Scientist: The target is Selenoprotein F from Endopterygota, possibly a single domain of it: MYRKYPKAILEVCTCKFGAYPQIQAFVKSDRPLKFPNLQIKYVRGLDPTVKLLDKTGAVKETLSITKWNTDTVQEFFETHLENEENTDDDEDYLKTNRV

The starting minibinder is: HRRARIIRQIRRLIRRVERLRRYAQNAQNHIENTGEYLEQAIEAGDDPDDIVFIAGRLELQKRKKRDYIRKIRETIRRIRELIAML

Folding the sequences together gives this model.
């Protein structure tokens, strides 16, 4: 069982997308929109890096992801971020009461 | 049964509002970072394609923040409706 975190930051430089085309593909796609608790942070000069944060905003993990493919990045966030299941349940409750 | 179900639903919607407020704050933080990076990219004379990409992502994050705020408003309205049903 992997620990789940309430927030993640993916730090990238647009200047480095040519060197990391799999990371570029993730960032430029609609995939990040699936994760409301993921932020894409743009940092000049930085190689692609993932930070996992706790509820207080403290960084608990820092990972270099320069070698990851696009699907691995998405699967990592699906595995380690608190997911949208609660949001889907809440949407259902809202719609039931609007009829 | 019905009253208890309504109370549980209200509690879940309150947690949804708390979550949406955090998401809206996260979106605001991202807007500030992306805006600062955009200014840096323009000042540095970065590739115009990168500048256009960043500007587009800034607008996307602003839209996401507006969507979270709208969802918060809708959720609060439904909480009020459920309370009135008790």
């Amino acid at each position: 069982m992997y620990r789940k975190y309430p927030k993640a930051i993916l730090e990238v430089c647009t200047c480095k997308f040519g060197a990391y085309p799999q990371i570029q593909a993730f960032v430029k796609s609609d995939r990040p929109l699936k994760f409301p608790n993921l932020q894409i942070k743009y940092v000049r000069g930085l190689d692609p890096t993932v930070k996992l944060l706790d509820k207080t905003g403290a960084v608990k993990e820092t990972l270099s992801i320069t070698k990851w493919n696009t699907d691995t990045v998405q699967e990592f966030f699906e595995t380690h971020l608190e997911n949208e299941e609660n949001t889907d349940d809440d949407e259902d409750y809202l719609k039931t009461n609007r009829v | 049964h019905r009253r208890a179900r309504i109370i549980r639903q209200i509690r879940r919607l309150i947690r949804r509002v708390e979550r949406l407020r955090r998401y809206a704050q996260n979106a605001q933080n991202h807007i500030e970072n992306t805006g600062e990076y955009l200014e840096q990219a323009i000042e540095a004379g970065d590739d115009p394609d990168d500048i256009v990409f960043i500007a587009g992502r800034l607008e996307l994050q602003k839209r996401k923040k507006r969507d979270y705020i709208r969802k918060i408003r809708e959720t609060i309205r439904r909480i009020r409706e459920l309370i009135a049903m008790l």

Colleague: Every structure and binding effect here is a computer prediction, not a measurement.

Scientist: The first variant puts methionine in place of Arg16 and glutamate in place of Tyr37, both on the binder's first helix. Arg16 forms a salt bridge with target Glu91, while Tyr37 hydrogen-bonds to target Thr14 and lies against target Tyr42, Val43 and Arg44. What happens?

Colleague: The pair is predicted to weaken binding greatly, so the starting design remains our reference. No reliable bound arrangement emerges. Losing tyrosine's broad ring is a plausible cause, though this variant cannot separate the mutations.

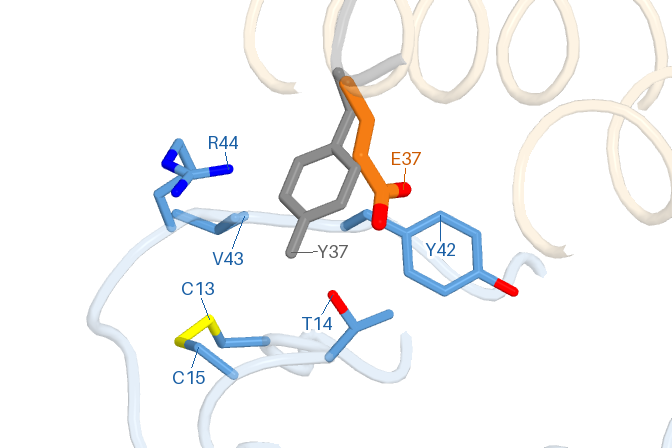
Glutamate (orange) in place of Tyr37 (gray), with the variant overlaid on the earlier pose near target Thr14, Tyr42, Val43 and Arg44 (blue). The close-ups each come from a single predicted structure, whose polar contacts are dashed; only those that persist from model to model count as bonds in the text.

Scientist: What about isoleucine in place of Lys64, on the second helix? The lysine only grazes target Leu33.

Colleague: That is predicted to strengthen binding, and it becomes the reference. Ile64 also just grazes that leucine, but the binder shifts and its Arg19 gains a hydrogen bond to the backbone of target Glu84. The benefit may be indirect.

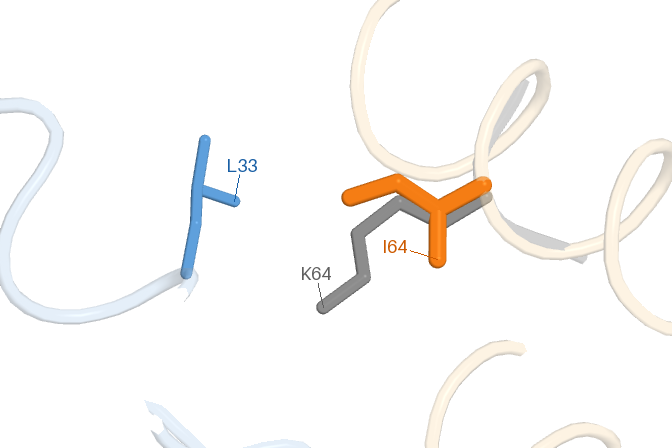
Isoleucine in place of Lys64, beside target Leu33.

Scientist: Next come serine in place of that Arg19 and leucine in place of Asp50, which rests on target Thr14 from the second helix.

Colleague: Predicted binding weakens sharply, and neither is kept. Ser19 hydrogen-bonds to target Glu84 and Leu50 still meets the threonine, but arginine's backbone bond and packing are gone, and binder Gln40 leaves target Arg44. Either serine's shorter reach or the loss of aspartate's charge could matter.

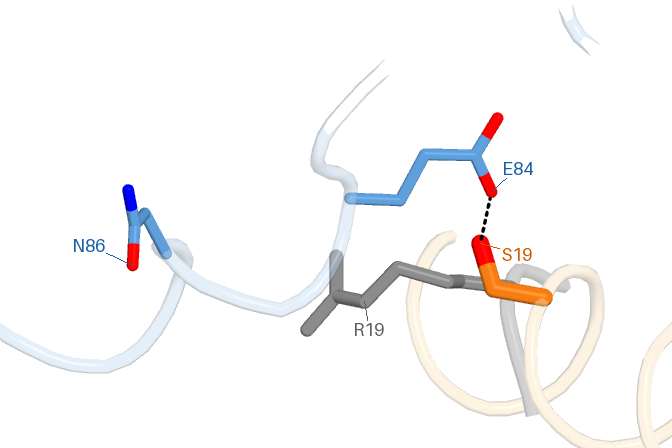
Serine in place of Arg19, with target Glu84 and Asn86.

Scientist: And arginine in place of Gln40, with lysine in place of Arg57? Gln40 leans on target Arg44; Arg57, on the second helix, lies against target Lys28 and hydrogen-bonds to its backbone.

Colleague: Together they are predicted to weaken binding substantially, so the reference stands. Arg40 hardly reaches target Arg44, Lys57 bonds to the backbone of target Val27 instead, and binder Arg19 loses its backbone bond. Repulsion between the neighboring arginines may contribute.

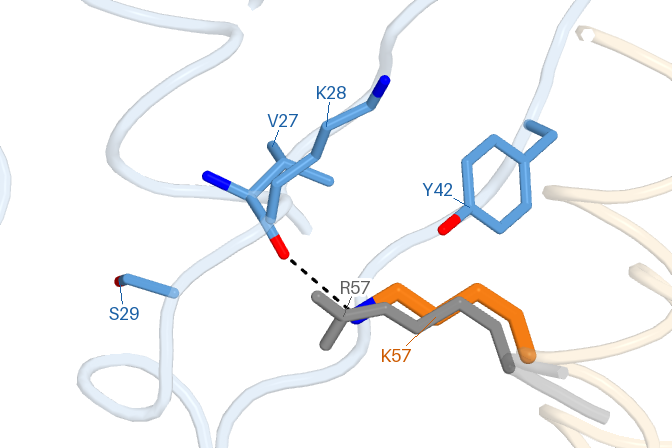
Lysine in place of Arg57, with target Val27, Lys28 and Tyr42.

Scientist: Binder Asn26 hydrogen-bonds to target Lys7, and binder Ile54 sits against target Thr14 and Tyr42. What about isoleucine in place of Asn26 and asparagine in place of Ile54?

Colleague: Binding is predicted to weaken severely, and both are dropped. The binder finds no dependable placement. One mutation removes a hydrogen-bonding group and the other makes a hydrophobic contact polar, so either could be responsible.

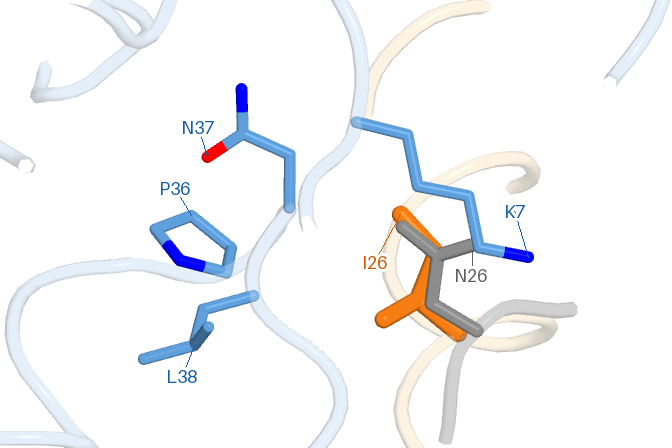
Isoleucine in place of Asn26, with target Lys7, Pro36 and Leu38.

Scientist: Suppose the only mutation is aspartate in place of Tyr37, the residue spanning target Thr14 and the strand from Tyr42 to Arg44.

Colleague: That alone is predicted to weaken binding greatly, and it is discarded. As with glutamate here, no convincing complex forms. A small acid probably cannot replace a ring that covers the strand while its hydroxyl reaches the threonine, even with a target arginine nearby.

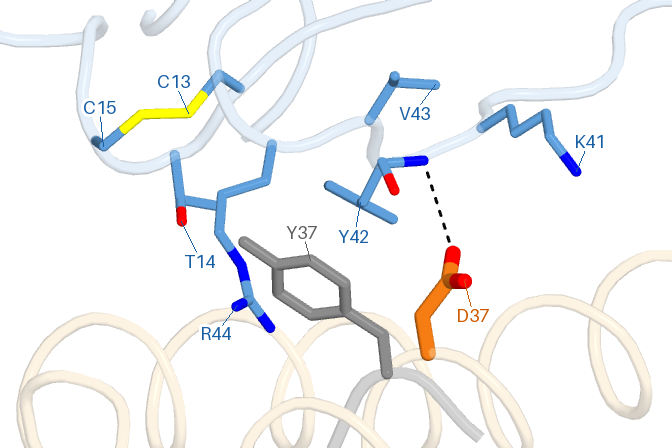
Aspartate in place of Tyr37, with target Thr14, Tyr42, Val43 and Arg44.

Scientist: How about isoleucine in place of His30, which contacts target Gln39, and leucine in place of Arg57, the partner of target Lys28?

Colleague: Predicted binding is about level, so the reference stays. The binder repositions: Ile30 skims target Pro32, Leu33 and Ile40, and Leu57 meets target Lys28 and Tyr42. Binder Tyr23 moves from target Pro36 to Leu33 and Lys34. New packing may offset the lost hydrogen bonds.

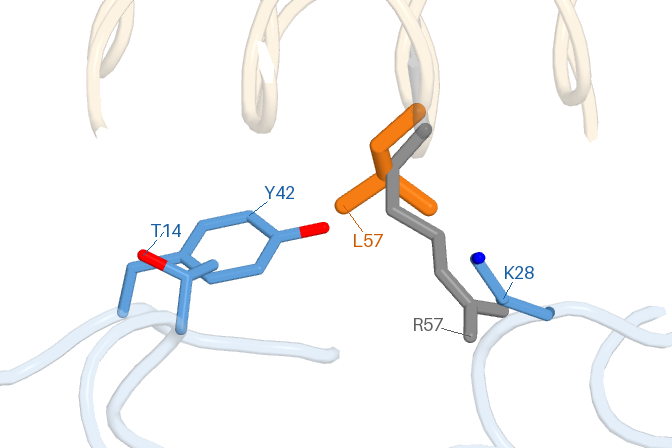
Leucine in place of Arg57, with the old binder overlaid on the new pose near target Thr14, Lys28 and Tyr42.

Scientist: Early in the first helix, binder Gln9 brushes target Leu94. What does asparagine in place of Gln9 do?

Colleague: It leaves predicted binding essentially unchanged and is not adopted. Asn9 settles against target Tyr93, suggesting that a shorter amide serves about equally well beside this loop.

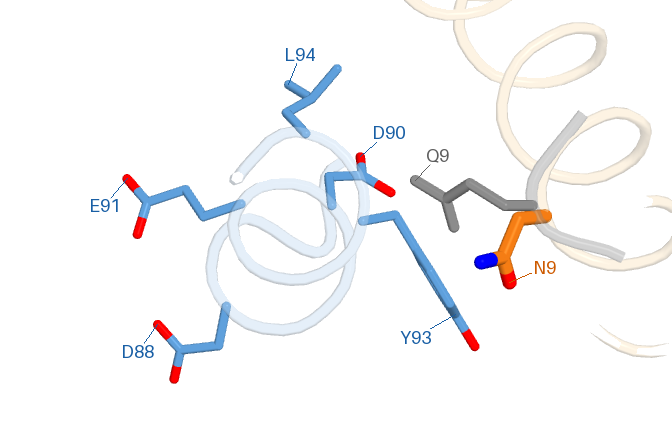
Asparagine in place of Gln9, with target Tyr93 and Leu94.

Scientist: Now take methionine in place of Ala41, which lightly touches target Arg44, and glutamine in place of Arg57, still bonded to the backbone of target Lys28.

Colleague: This variant is predicted to strengthen binding and becomes the reference. Met41 only brushes target Thr14 and Arg44, and Gln57 skims target Tyr42. Elsewhere, binder Asn26 gains a bond to the backbone of target Leu38, and binder Phe53 trades target Thr14 for Phe17. Those adjustments may explain the gain. Binder Arg19 and position 57 both lose their backbone bonds, so these appear dispensable.

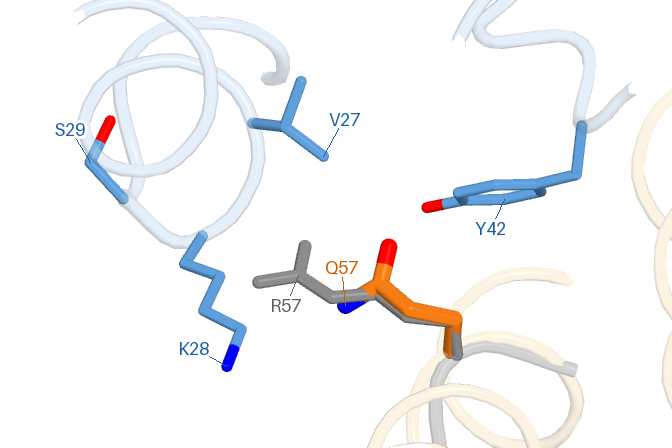
Glutamine in place of Arg57, with target Val27, Lys28 and Tyr42.

Scientist: What about leucine in place of Asn26 and tryptophan in place of Gln40? Asn26 now bonds to the target backbone at Pro36 and Leu38, and Gln40 rests on target Arg44.

Colleague: They are predicted to weaken binding and are left behind. Trp40 keeps the arginine contact, Leu26 lies against target Lys7, and binder Tyr23 loses a hydrogen bond to target Glu84. Like isoleucine earlier, leucine lacks asparagine's amide, a likely cost, although neither appears alone.

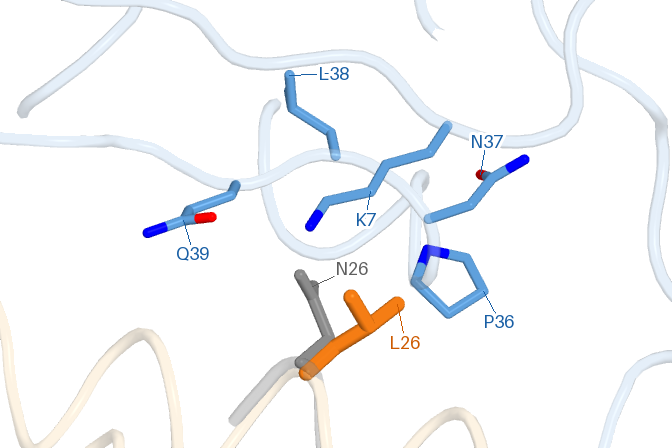
Leucine in place of Asn26, with target Lys7, Pro36 and Leu38.

Scientist: Next are glutamine in place of Ile6, which has no lasting target contact, and alanine in place of Phe53, which sits among target Phe17, Val27, Lys28 and Tyr42.

Colleague: The prediction is much weaker binding, so neither stays. Neither new residue holds onto the target, binder Asp50 leaves target Thr14, and binder Asn26 loses its bond to target Leu38. Removing the ring from that largely hydrophobic patch is the likelier cause, though an effect from position 6 cannot be excluded.

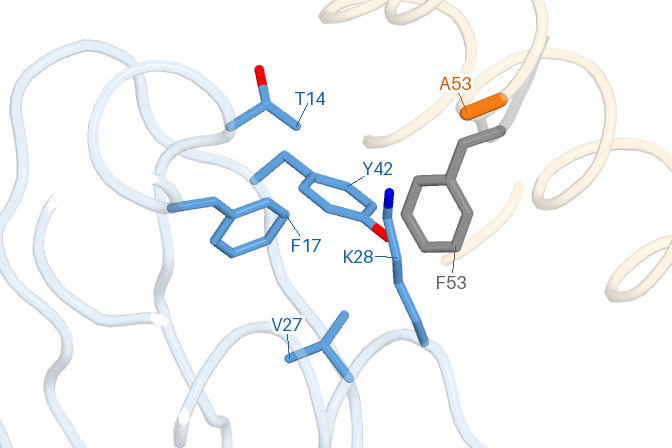
Alanine in place of Phe53, with target Phe17, Val27, Lys28 and Tyr42.

Scientist: And glutamate in place of Arg22, with phenylalanine in place of Tyr23? Arg22 forms a salt bridge with target Glu84; Tyr23 hydrogen-bonds to that same residue and leans on target Pro36.

Colleague: Binding is predicted to weaken, and the reference holds. Phe23 touches both target residues, but Glu22 makes no persistent contact, and the shifted binder loses Asn26's bond to target Leu38. Reversing a charge and removing a hydroxyl probably make this face less suited to the target's glutamate.

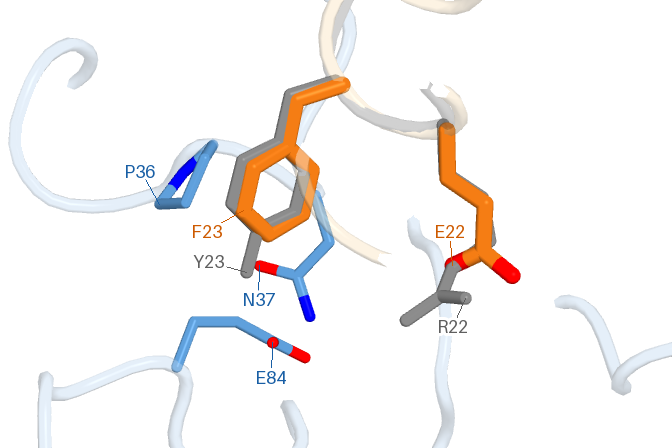
Phenylalanine in place of Tyr23 and glutamate in place of Arg22, with target Pro36 and Glu84.

Scientist: Consider lysine in place of Arg16 and proline in place of Arg78. These arginines just brush target Asp90 and Tyr93, respectively.

Colleague: Predicted binding hardly moves, and the pair is not retained. Neither new residue keeps a target contact, so those light touches seem to matter little. Proline generally disrupts helices, but any strain late in the second helix does not show in this outcome.

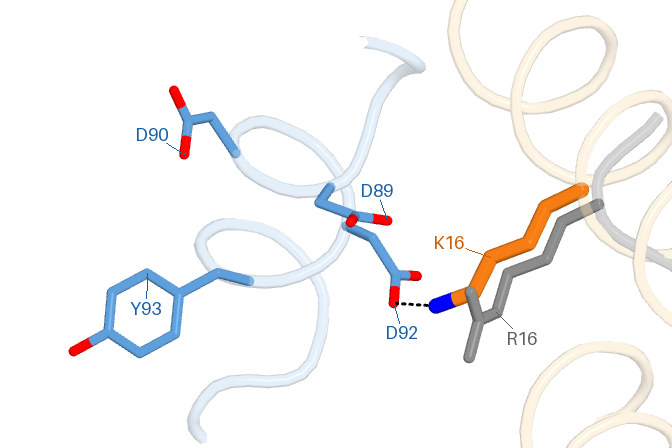
Lysine in place of Arg16, with target Asp90 and Tyr93.

Scientist: Midway along the first helix, what about glutamine in place of His30 and serine in place of Thr34? His30 lies against target Gln39 and Ile40, while Thr34 grazes target Tyr42.

Colleague: These are predicted to strengthen binding, and both enter the reference. Gln30 stays against target Gln39 and hydrogen-bonds to the backbone of target Ile40, while Ser34 still grazes the tyrosine. A flexible amide may suit the strand's edge better, though serine could share the credit.

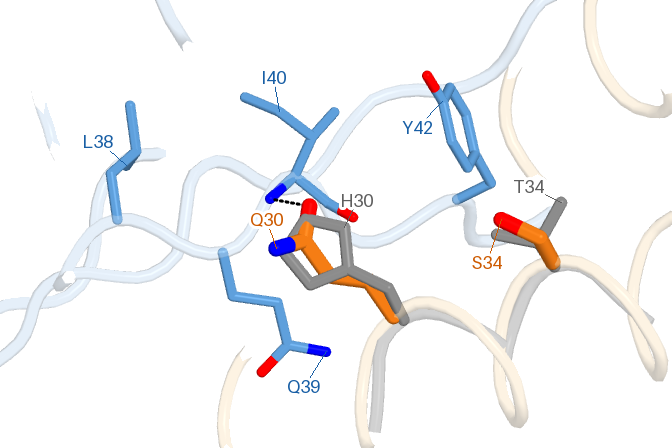
Glutamine in place of His30 and serine in place of Thr34, with target Gln39, Ile40 and Tyr42.

Scientist: Then arginine in place of Gln9, now resting on target Tyr93, and aspartate in place of Asn29, which skims target Lys7 and Gln39?

Colleague: No clear change in binding is predicted, so the reference stays. Asp29 forms a salt bridge with target Lys7, while Arg9 only brushes target Asp90. The bridge may offset lost packing, or simply add little over contact with water.

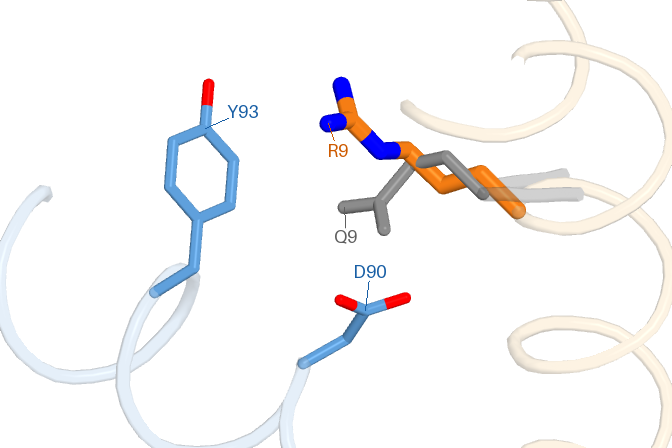
Arginine in place of Gln9, with target Asp90 and Tyr93.

Scientist: What of glutamate in place of Ala4, which has no regular contact with the target?

Colleague: Predicted binding is much the same, and alanine stays. Glu4 does not engage the target either, presumably because it is too far away.

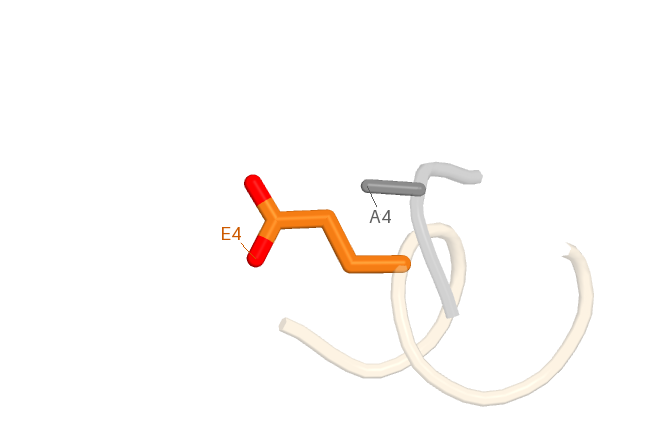
Glutamate in place of Ala4, with no target residue close enough to draw.

Scientist: How about arginine in place of Gln30 and aspartate in place of Asn33? Gln30 bonds to the backbone of target Ile40; Asn33 bonds to that of target Tyr42 and lies against target Lys41.

Colleague: This is predicted to weaken binding greatly and is set aside. Arg30 bonds instead to the target backbone at Pro36 and Leu38, and binder Asn26 loses its bond to the latter. Asp33 switches to target Gln39. The mutations probably disrupt a row of amides matched to the strand; aspartate's side chain, for one, cannot donate a hydrogen bond.

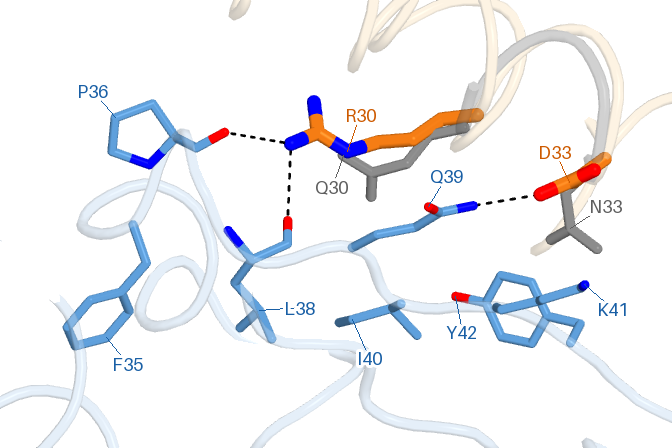
Arginine in place of Gln30 and aspartate in place of Asn33, with target Pro36 and Leu38 through Tyr42.

Scientist: And tyrosine in place of Arg16, which in this reference rests against target Asp88?

Colleague: Binding is predicted to stay about the same, so arginine remains. Tyr16 meets target Leu94, and binder Arg19 gains a salt bridge with target Asp90. This end of the target seems to accept alternative contacts without favoring them.

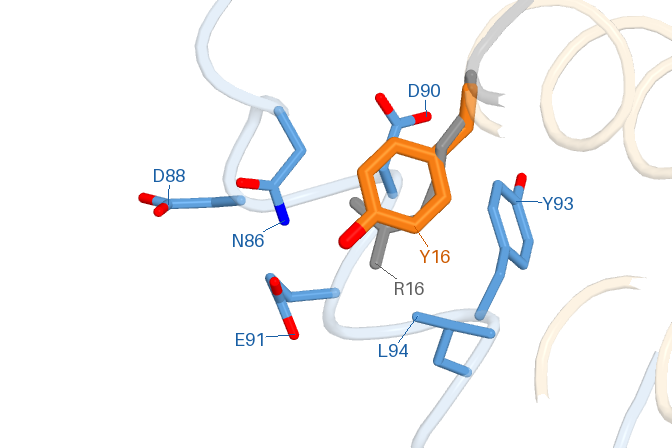
Tyrosine in place of Arg16, with target Asp88, Asp90 and Leu94.

Scientist: Which design comes out best overall?

Colleague: The current reference, predicted to bind far more strongly than the start. It carries glutamine in place of His30, serine in place of Thr34, methionine in place of Ala41, glutamine in place of Arg57 and isoleucine in place of Lys64.

Its sequence is: HRRARIIRQIRRLIRRVERLRRYAQNAQNQIENSGEYLEQMIEAGDDPDDIVFIAGQLELQKRIKRDYIRKIRETIRRIRELIAML

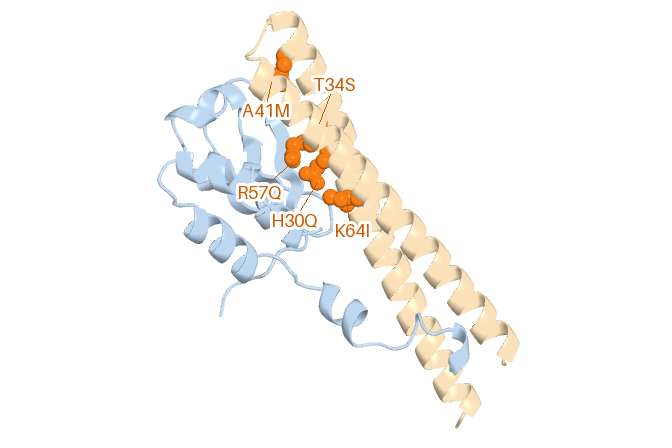
The final complex, with the target pale blue, the binder pale orange and side chains that differ from the start as orange spheres.

Scientist: So what does this target want from a binder?

Colleague: The predictions favor aromatic anchors beside a row of neutral amides. Binder Tyr37 links target Thr14 to the strand around Tyr42, and binder Phe53 covers target Phe17, Val27, Lys28 and Tyr42, with hydrophobic binder Ile54 alongside. Binder Asn26, Gln30 and Asn33 hydrogen-bond along the target backbone from Pro36 to Tyr42.

Around that core, they favor complementary charges: binder Arg19 and Arg22 facing target Asp88 and Glu84, and binder Asp46 facing target Arg44. Isoleucine is preferred to lysine at binder position 64, while positions 4, 9, 16 and 78 appear tolerant.

Above all, the predictions argue against an acid in place of Tyr37. With less certainty, since the evidence comes from paired mutations, they also discourage shrinking binder Phe53, making Ile54 polar, reversing the charge of Arg22, or replacing the amides at 26, 30 and 33 with side chains that cannot keep their bonds to the target backbone.